Recognition of acyl carrier protein by an antibody Fv

The target was acyl carrier protein (residues cited without a prefix): MSDIADKVKKIVVEHLGVDESKVTPDASFIDDLGADSLDTVELVMAFEEAFSVEIPEDAAEKIATVKDAIDYIEKQKAA

The starting Fv (heavy chain H:, light chain L:, each numbered sequentially): VH: QVQLVQSGAEVKKPGASVKVSCKAFGYNFLKSYIHWVRQAPGQGLEWVGWIRPHKGRTNYAQKFQGRVTMTRDTSISTAYMELSRLRSDDTAVYYCARAFISRRMLDIWGQGTMVTVSS VL: DIQMTQSPSSVSASVGDRVTIACRASESVLNFLNWYQQRPGKAPQLLIKAASKLQSGVPSRFSGSGSGTDFTLTINSLQPEDFATYYCQQGLSSTSTFGGGTKLEIK

Structure prediction before any mutation:
Amino acid sequence: MSDIADKVKKIVVEHLGVDESKVTPDASFIDDLGADSLDTVELVMAFEEAFSVEIPEDAAEKIATVKDAIDYIEKQKAA
Amino acid sequence: QVQLVQSGAEVKKPGASVKVSCKAFGYNFLKSYIHWVRQAPGQGLEWVGWIRPHKGRTNYAQKFQGRVTMTRDTSISTAYMELSRLRSDDTAVYYCARAFISRRMLDIWGQGTMVTVSS
Amino acid sequence: DIQMTQSPSSVSASVGDRVTIACRASESVLNFLNWYQQRPGKAPQLLIKAASKLQSGVPSRFSGSGSGTDFTLTINSLQPEDFATYYCQQGLSSTSTFGGGTKLEIK
Repeated sequence: MSDIADKVKKIVVEHLGVDESKVTPDASFIDDLGADSLDTVELVMAFEEAFSVEIPEDAAEKIATVKDAIDYIEKQKAA
Repeated sequence: QVQLVQSGAEVKKPGASVKVSCKAFGYNFLKSYIHWVRQAPGQGLEWVGWIRPHKGRTNYAQKFQGRVTMTRDTSISTAYMELSRLRSDDTAVYYCARAFISRRMLDIWGQGTMVTVSS
Repeated sequence: DIQMTQSPSSVSASVGDRVTIACRASESVLNFLNWYQQRPGKAPQLLIKAASKLQSGVPSRFSGSGSGTDFTLTINSLQPEDFATYYCQQGLSSTSTFGGGTKLEIK
């Protein structure tokens, strides 16, 4: 649980090049962290690879915040 | 066929600039990154930076900040790297390479461009 | 920047041998570690992605393992065409970095 959140945060910090302090659960990738549409595709693919999960396009559309990503991955790992 | 084709070898004097081109074929140029990686004779690979053709955003290795400029022309699917104030230790083969999104892996490489800087 | 350290810098081995090459990152790169093969006079070619996934067309004698900071490339049953220099590269950060390389010489 906290391990997934830590890894999600590290991926976001490293892929977007943002300050770690800005990567909070409520942070929006686009509105708060400066991601564009290609950055969000890159992040989703990085999450799929890092956690060995599938994030199909309709699920990816619903991942707008850091918390959304964490929650999705946690749900996939619990199944 | 996906490929990257680079401009030909350059010979430059110290203090000059060089601009190397990298033309992309067979894929959507806007969907990936173009990285530049150099290799001095007998040495390892050294990352110079990348450009995202989509909006032209760049990221440079600290060592090259202030001397390198990466640009692109999306109408001809071509990326450019310009290195200024050349010195002899800039002598290297300069590669462009395509990065697949999300993992920043370099899956397609150009043939390399030899840049020789000598007095 | 995340520093990548490879060892050894060179290794000499015989056809049929097993060779292991190490790569260590200065901080965790999760599984975002790639391996490249560069034959003399050629551009590098992607060999392994995501620490352990073979690129299409790569022989199964190549394998990669590790996560976090410590990674290995293993070549089982060396072949003459495996004479090359091998590089690791972290793909986590937007400021990518390569290891120093390992030159594999076949006796």

All structures and outcomes here were predicted by computation, and none was measured.

The first step, H:p.Ala99Gly/H:p.Arg103Tyr, was predicted to bind far worse than the starting design, which remained the template for further mutation. H:Ala99 had made no steady contact, and H:Arg103 had only grazed His15. The variant could not be placed reliably, and such sparse contacts did not explain the loss.

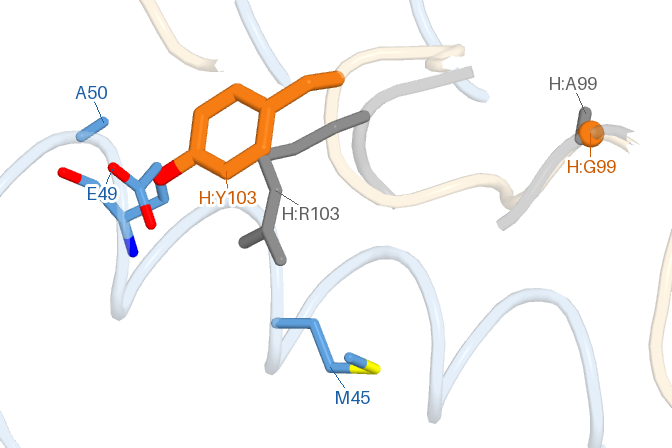
H:p.Ala99Gly/H:p.Arg103Tyr is overlaid on the template's pose, with old side chains in gray, new ones in orange, and target residues Met45, Glu49 and Ala50 in blue. These views use one predicted model apiece and draw its polar contacts as dashes; a bond that most other predictions lack is treated as absent in the text.

The L:p.Phe32Tyr/L:p.Leu92Gly variant, set against the template, was a far weaker binder in the model, with no dependable pose. L:Phe32 had rested against Ile11, Ala46, Glu49 and Ala50, and L:Leu92 against Lys10, Ile11 and Glu14. Adding a hydroxyl or removing the leucine side chain could each have spoiled the nonpolar packing around Ile11.

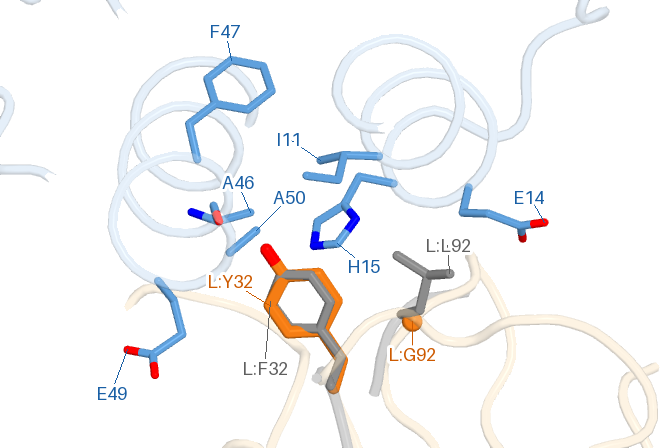
L:p.Phe32Tyr/L:p.Leu92Gly is overlaid on the template's pose near Ile11, Glu14, Ala46 and Ala50.

For H:p.Arg52Asn/H:p.Ile101Asn, computed binding was weaker than the template's. H:Asn52 lay against Leu38, as the arginine had. H:Ile101 had brushed Val41, Glu42 and Met45, whereas H:Asn101 hydrogen-bonded to Glu57. The Fv had adopted a different pose, so that bond was no simple addition to the old interface.

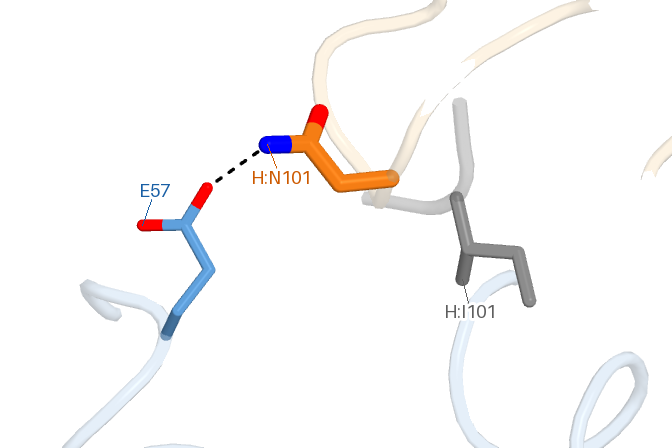
H:p.Ile101Asn appears beside Glu57, with the template superimposed on the new pose.

H:p.Tyr33Lys/L:p.Ser93Asn, applied to the template, yielded a far looser predicted binder whose placement was uncertain. H:Tyr33 had donated a hydrogen bond to Glu42, and L:Ser93 one to Glu14. Both replacements could in principle bond to a carboxylate, so their geometry may have been at fault.

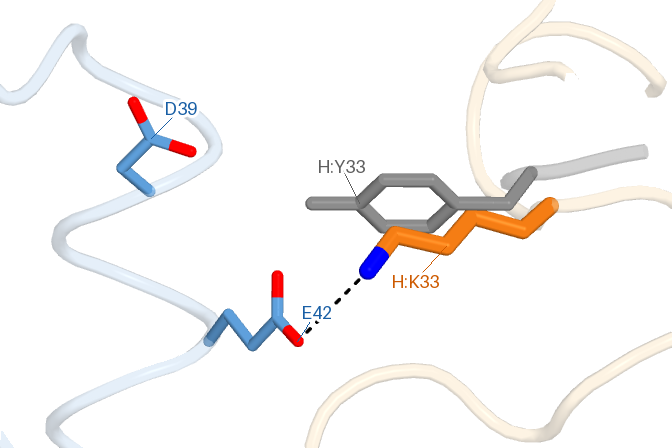
H:p.Tyr33Lys is shown with Asp39 and Glu42.

With H:p.Tyr33Arg/L:p.Ser28Met, predicted affinity increased, and the variant became the template. Where the tyrosine had hydrogen-bonded to Glu42, H:Arg33 formed salt bridges with Asp39 and Glu42, and H:Arg52 also gained a bridge to Glu42. L:Met28 lay against Lys10, which the serine had scarcely reached. Charge pairing, added packing or both could have been responsible.

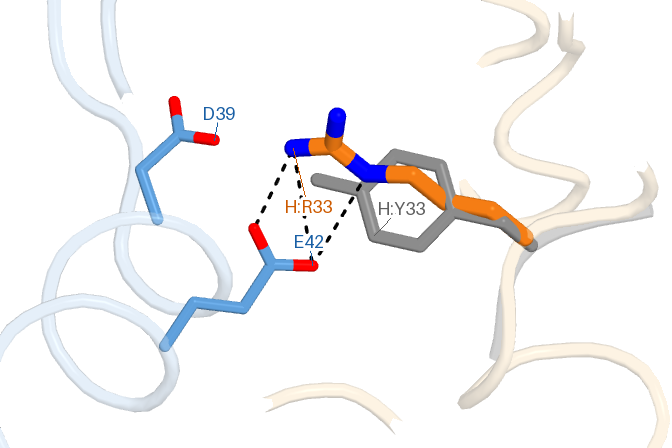
H:p.Tyr33Arg is shown with Asp39 and Glu42.

The mutation H:p.Arg52Trp made the Fv bind worse in the prediction. H:Arg52 had paired with Asp36, Asp39 and Glu42 while leaning on Leu38. Tryptophan touched Asp36 and Leu38 but offered the acidic cluster no charge, the likely cause of the decline. H:His54 also lost Leu38, and new contacts from H:Arg33 to Leu38 and L:Asn31 to Glu49 did not compensate.

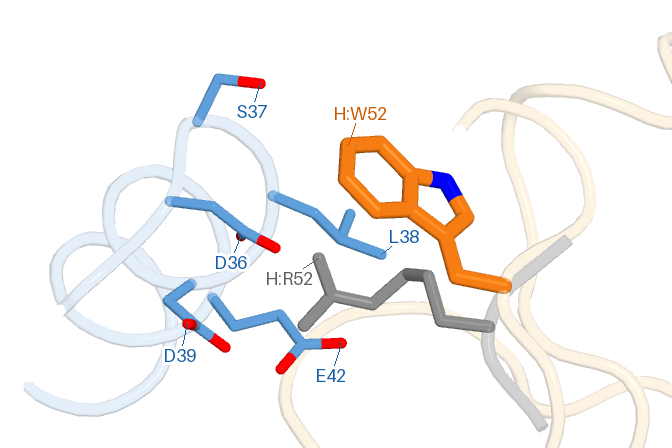
H:p.Arg52Trp is shown among Asp36, Leu38, Asp39 and Glu42.

According to the prediction, H:p.Phe100Leu/H:p.Arg104Lys bound about as well as the template, which was retained. H:Leu100 gave up a marginal contact with Met45. H:Arg104 had lain against His15, hydrogen-bonded to its backbone and paired with Glu42, whereas lysine made only a hydrogen bond to His15. That salt bridge seemed dispensable, perhaps because other arginines also engaged Glu42.

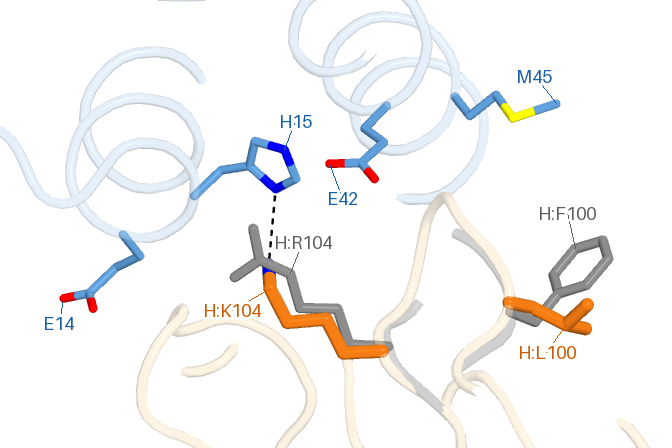
H:p.Phe100Leu/H:p.Arg104Lys is shown with Glu14, His15, Glu42 and Met45.

The L:p.Leu92Thr/L:p.Ser93Ile variant, compared with the template, was a weaker predicted binder. L:Leu92 had covered Lys10, Ile11 and Glu14 and bonded through its backbone to His15, while L:Ser93 had bonded to Glu14. In an altered pose, L:Thr92 met Glu49, and L:Ile93 met Glu42, Met45, Ala46 and Glu49. The original pair probably helped to position this loop.

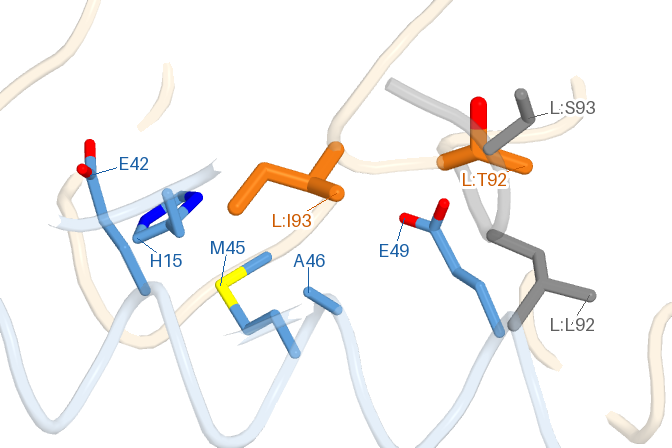
L:p.Leu92Thr/L:p.Ser93Ile appears near Glu42, Met45, Ala46 and Glu49, with the template superimposed on the new pose.

For H:p.Arg52Ile, modelled binding was weaker than the template's. Isoleucine preserved the contact with Leu38 but none of the salt bridges, and H:His54 again parted from Leu38. As with tryptophan, hydrophobic contact apparently could not replace a positive charge among Asp36, Asp39 and Glu42.

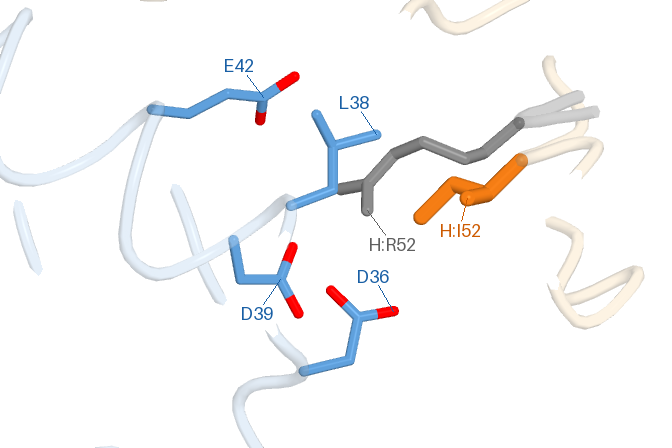
H:p.Arg52Ile is shown among Asp36, Leu38, Asp39 and Glu42.

H:p.Arg33Asn/L:p.Ala50Tyr yielded a binder predicted to be roughly equivalent to the template, and was not carried forward. H:Asn33 lost the bridges to Asp39 and Glu42 and held no steady contact, while L:Tyr50 lay against Glu49 as alanine had. Either H:Arg33 mattered less than its contacts suggested, or the tyrosine offset its removal.

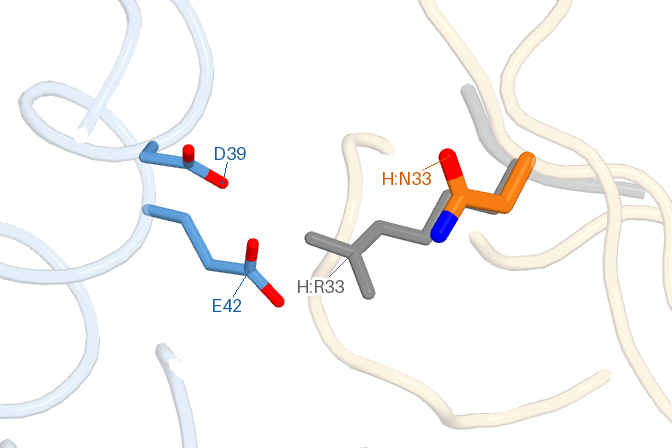
H:p.Arg33Asn is shown with Asp39 and Glu42.

With H:p.Arg33Tyr/L:p.Asn31Lys, expected affinity decreased relative to the template. H:Tyr33 touched and hydrogen-bonded to Glu42 in place of the arginine's salt bridges, and H:Arg52 lost its own bridge to Glu42. L:Lys31 bonded to Ser52 of the target, whereas asparagine had held the Glu49 backbone. The costs of the two mutations could not be separated.

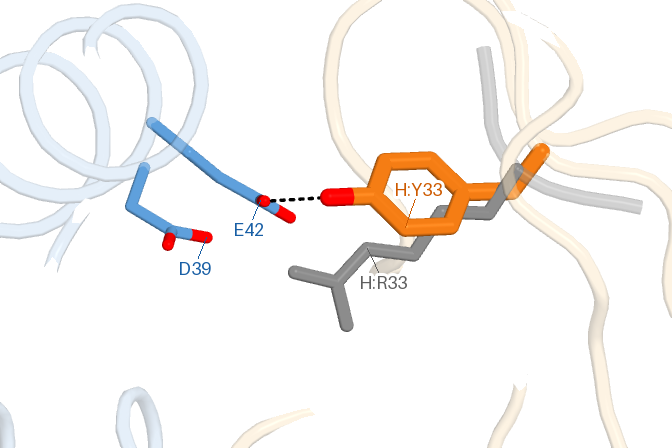
H:p.Arg33Tyr is shown with Asp39 and Glu42.

The pair H:p.Arg33Gln/L:p.Leu92Asp made computed binding far worse and left no trustworthy pose. It removed a positive charge facing Asp39 and Glu42, and put a carboxylate where leucine had contacted Lys10, Ile11 and Glu14. Lost packing and repulsion from Glu14 were plausible contributors.

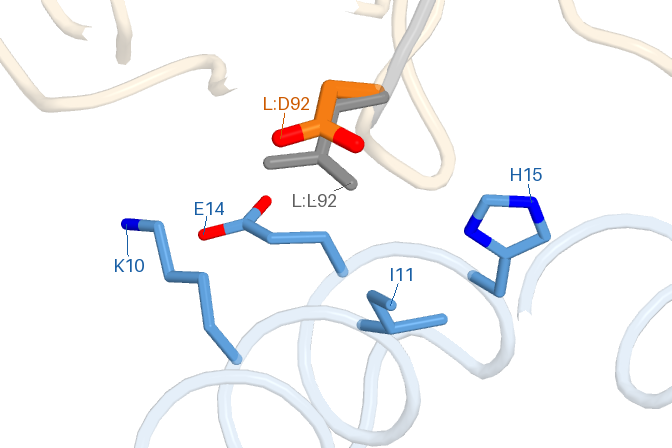
L:p.Leu92Asp is overlaid on the template's pose near Lys10, Ile11, Glu14 and His15.

According to the prediction, H:p.Ser102Gly/L:p.Leu30Ile bound better than the template, and so replaced it. H:Ser102 had rested on Met45, whereas glycine only skimmed Glu42, Met45 and Ala46. L:Ile30 kept the leucine's partners, Lys7 and Ile11. The contacts did not explain the gain, although a freer loop backbone or a better aliphatic fit might have helped.

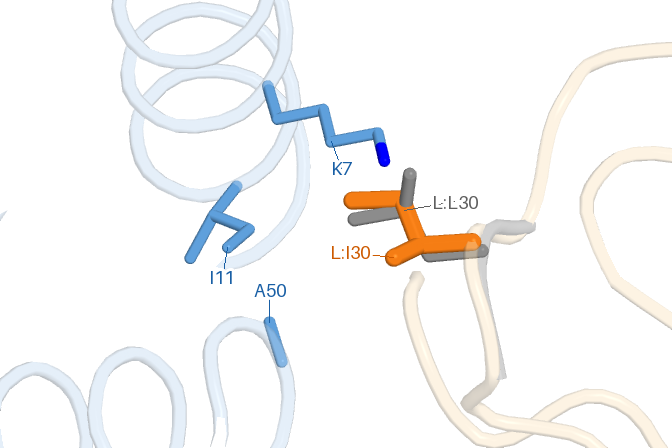
L:p.Leu30Ile is shown with Lys7, Ile11 and Ala50.

The H:p.Arg103Trp variant, set against this new template, was a comparable binder in the model and was not adopted. A salt bridge to Glu49 gave way to packing against the same residue, suggesting that charge was optional at this position.

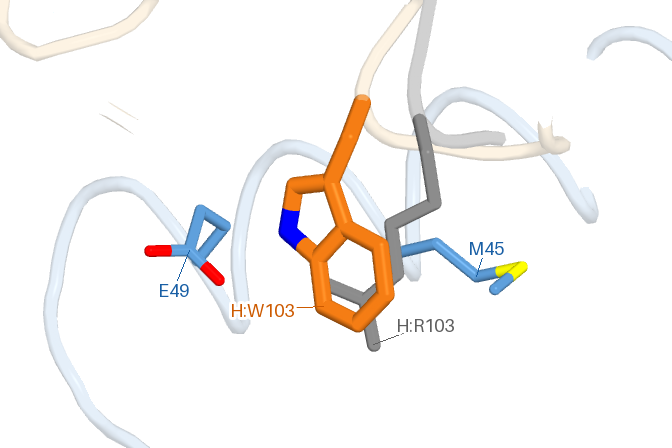
H:p.Arg103Trp is shown with Met45 and Glu49.

For L:p.Ile30Phe/L:p.Leu92Phe, predicted binding was far weaker than the template's. L:Phe30 still met Lys7 and Ile11 and added Ala50, while L:Phe92 still met Lys10, Ile11 and Glu14. However, L:Phe32 lost Ile11, L:Asn31 lost its bond to the Glu49 backbone, and L:Ala50 left Glu49. The larger rings appeared to hold their neighbours away from the target.

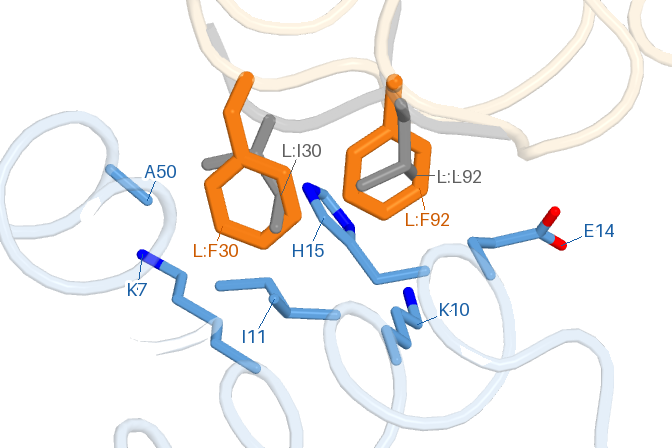
L:p.Ile30Phe/L:p.Leu92Phe is shown with Lys7, Lys10, Ile11, Glu14 and Ala50.

L:p.Leu92Tyr/L:p.Ser93Asn yielded a far looser binder in the computation, with no reliable placement. The template had fitted leucine against Lys10, Ile11 and Glu14, with the adjacent serine bonded to Glu14. Two bulkier side chains may have crowded this arrangement.

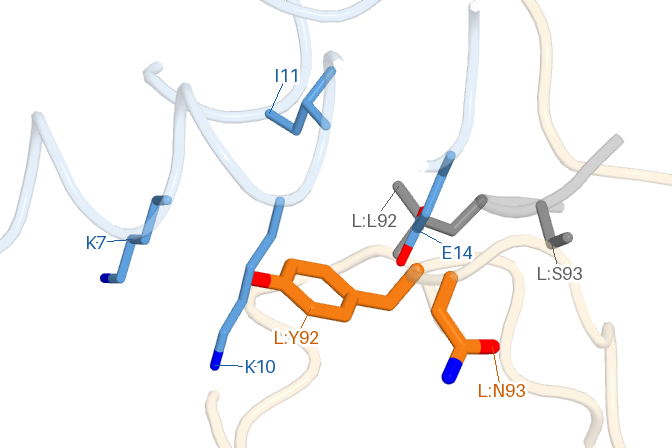
L:p.Leu92Tyr/L:p.Ser93Asn is shown with Lys7, Lys10, Ile11 and Glu14.

With H:p.Met105Arg, predicted affinity increased over the template's, and the mutation was kept. Methionine had made no steady contact, whereas arginine formed a salt bridge with Glu49, and L:Lys53 lost its bridge to that residue. Because this step changed one residue, the gain belonged to it, possibly because the guanidinium group paired with Glu49 more favorably than the lysine had.

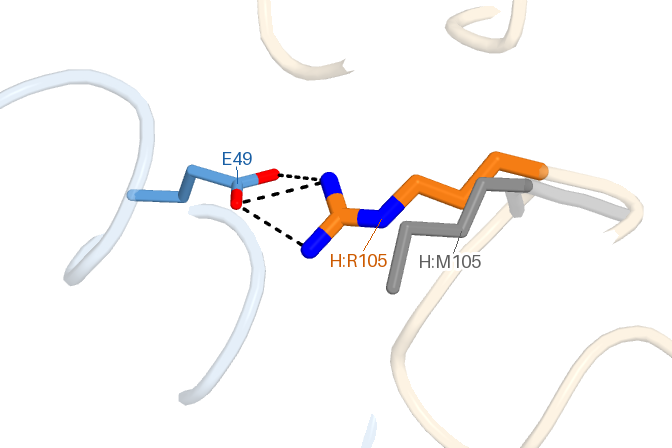
H:p.Met105Arg is shown beside Glu49.

The best design carried H:p.Tyr33Arg/H:p.Ser102Gly/H:p.Met105Arg/L:p.Ser28Met/L:p.Leu30Ile. It was predicted to bind far better than the starting Fv, and its interface was modelled with confidence.

Its sequence was: VH: QVQLVQSGAEVKKPGASVKVSCKAFGYNFLKSRIHWVRQAPGQGLEWVGWIRPHKGRTNYAQKFQGRVTMTRDTSISTAYMELSRLRSDDTAVYYCARAFIGRRRLDIWGQGTMVTVSS VL: DIQMTQSPSSVSASVGDRVTIACRASEMVINFLNWYQQRPGKAPQLLIKAASKLQSGVPSRFSGSGSGTDFTLTINSLQPEDFATYYCQQGLSSTSTFGGGTKLEIK

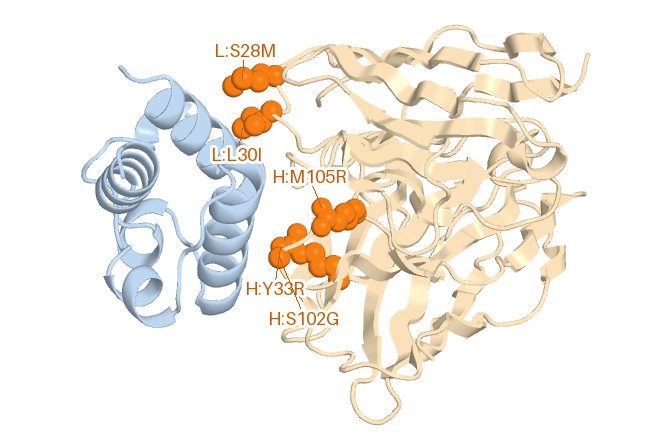
The whole final complex is shown with the target in pale blue, the Fv in pale orange, and side chains differing from the start as orange spheres.

Overall, the predictions favored heavy-chain arginines facing the target's acidic residues. The evidence was clearest for H:Arg52, among Asp36, Asp39 and Glu42, and for H:Arg105 at Glu49. H:Arg33, H:Arg103 and H:Arg104 also formed salt bridges, but each was replaced in one variant with little predicted change. H:Arg57, paired with Asp39, was never varied.

On the light chain, the predictions favored closely fitted nonpolar side chains around Ile11: aliphatic L:Ile30 and L:Leu92 alongside aromatic L:Phe32. These were flanked by small polar residues, L:Ser93 bonding to Glu14 and L:Asn31 to the Glu49 backbone. Every variant lacking L:Leu92 fared worse, although each carried a second mutation. The changes to avoid, by these predictions, were removing the charge of H:Arg52, enlarging L:Ile30 and L:Leu92 together to aromatic rings, and disturbing the L:Leu92 and L:Ser93 pair.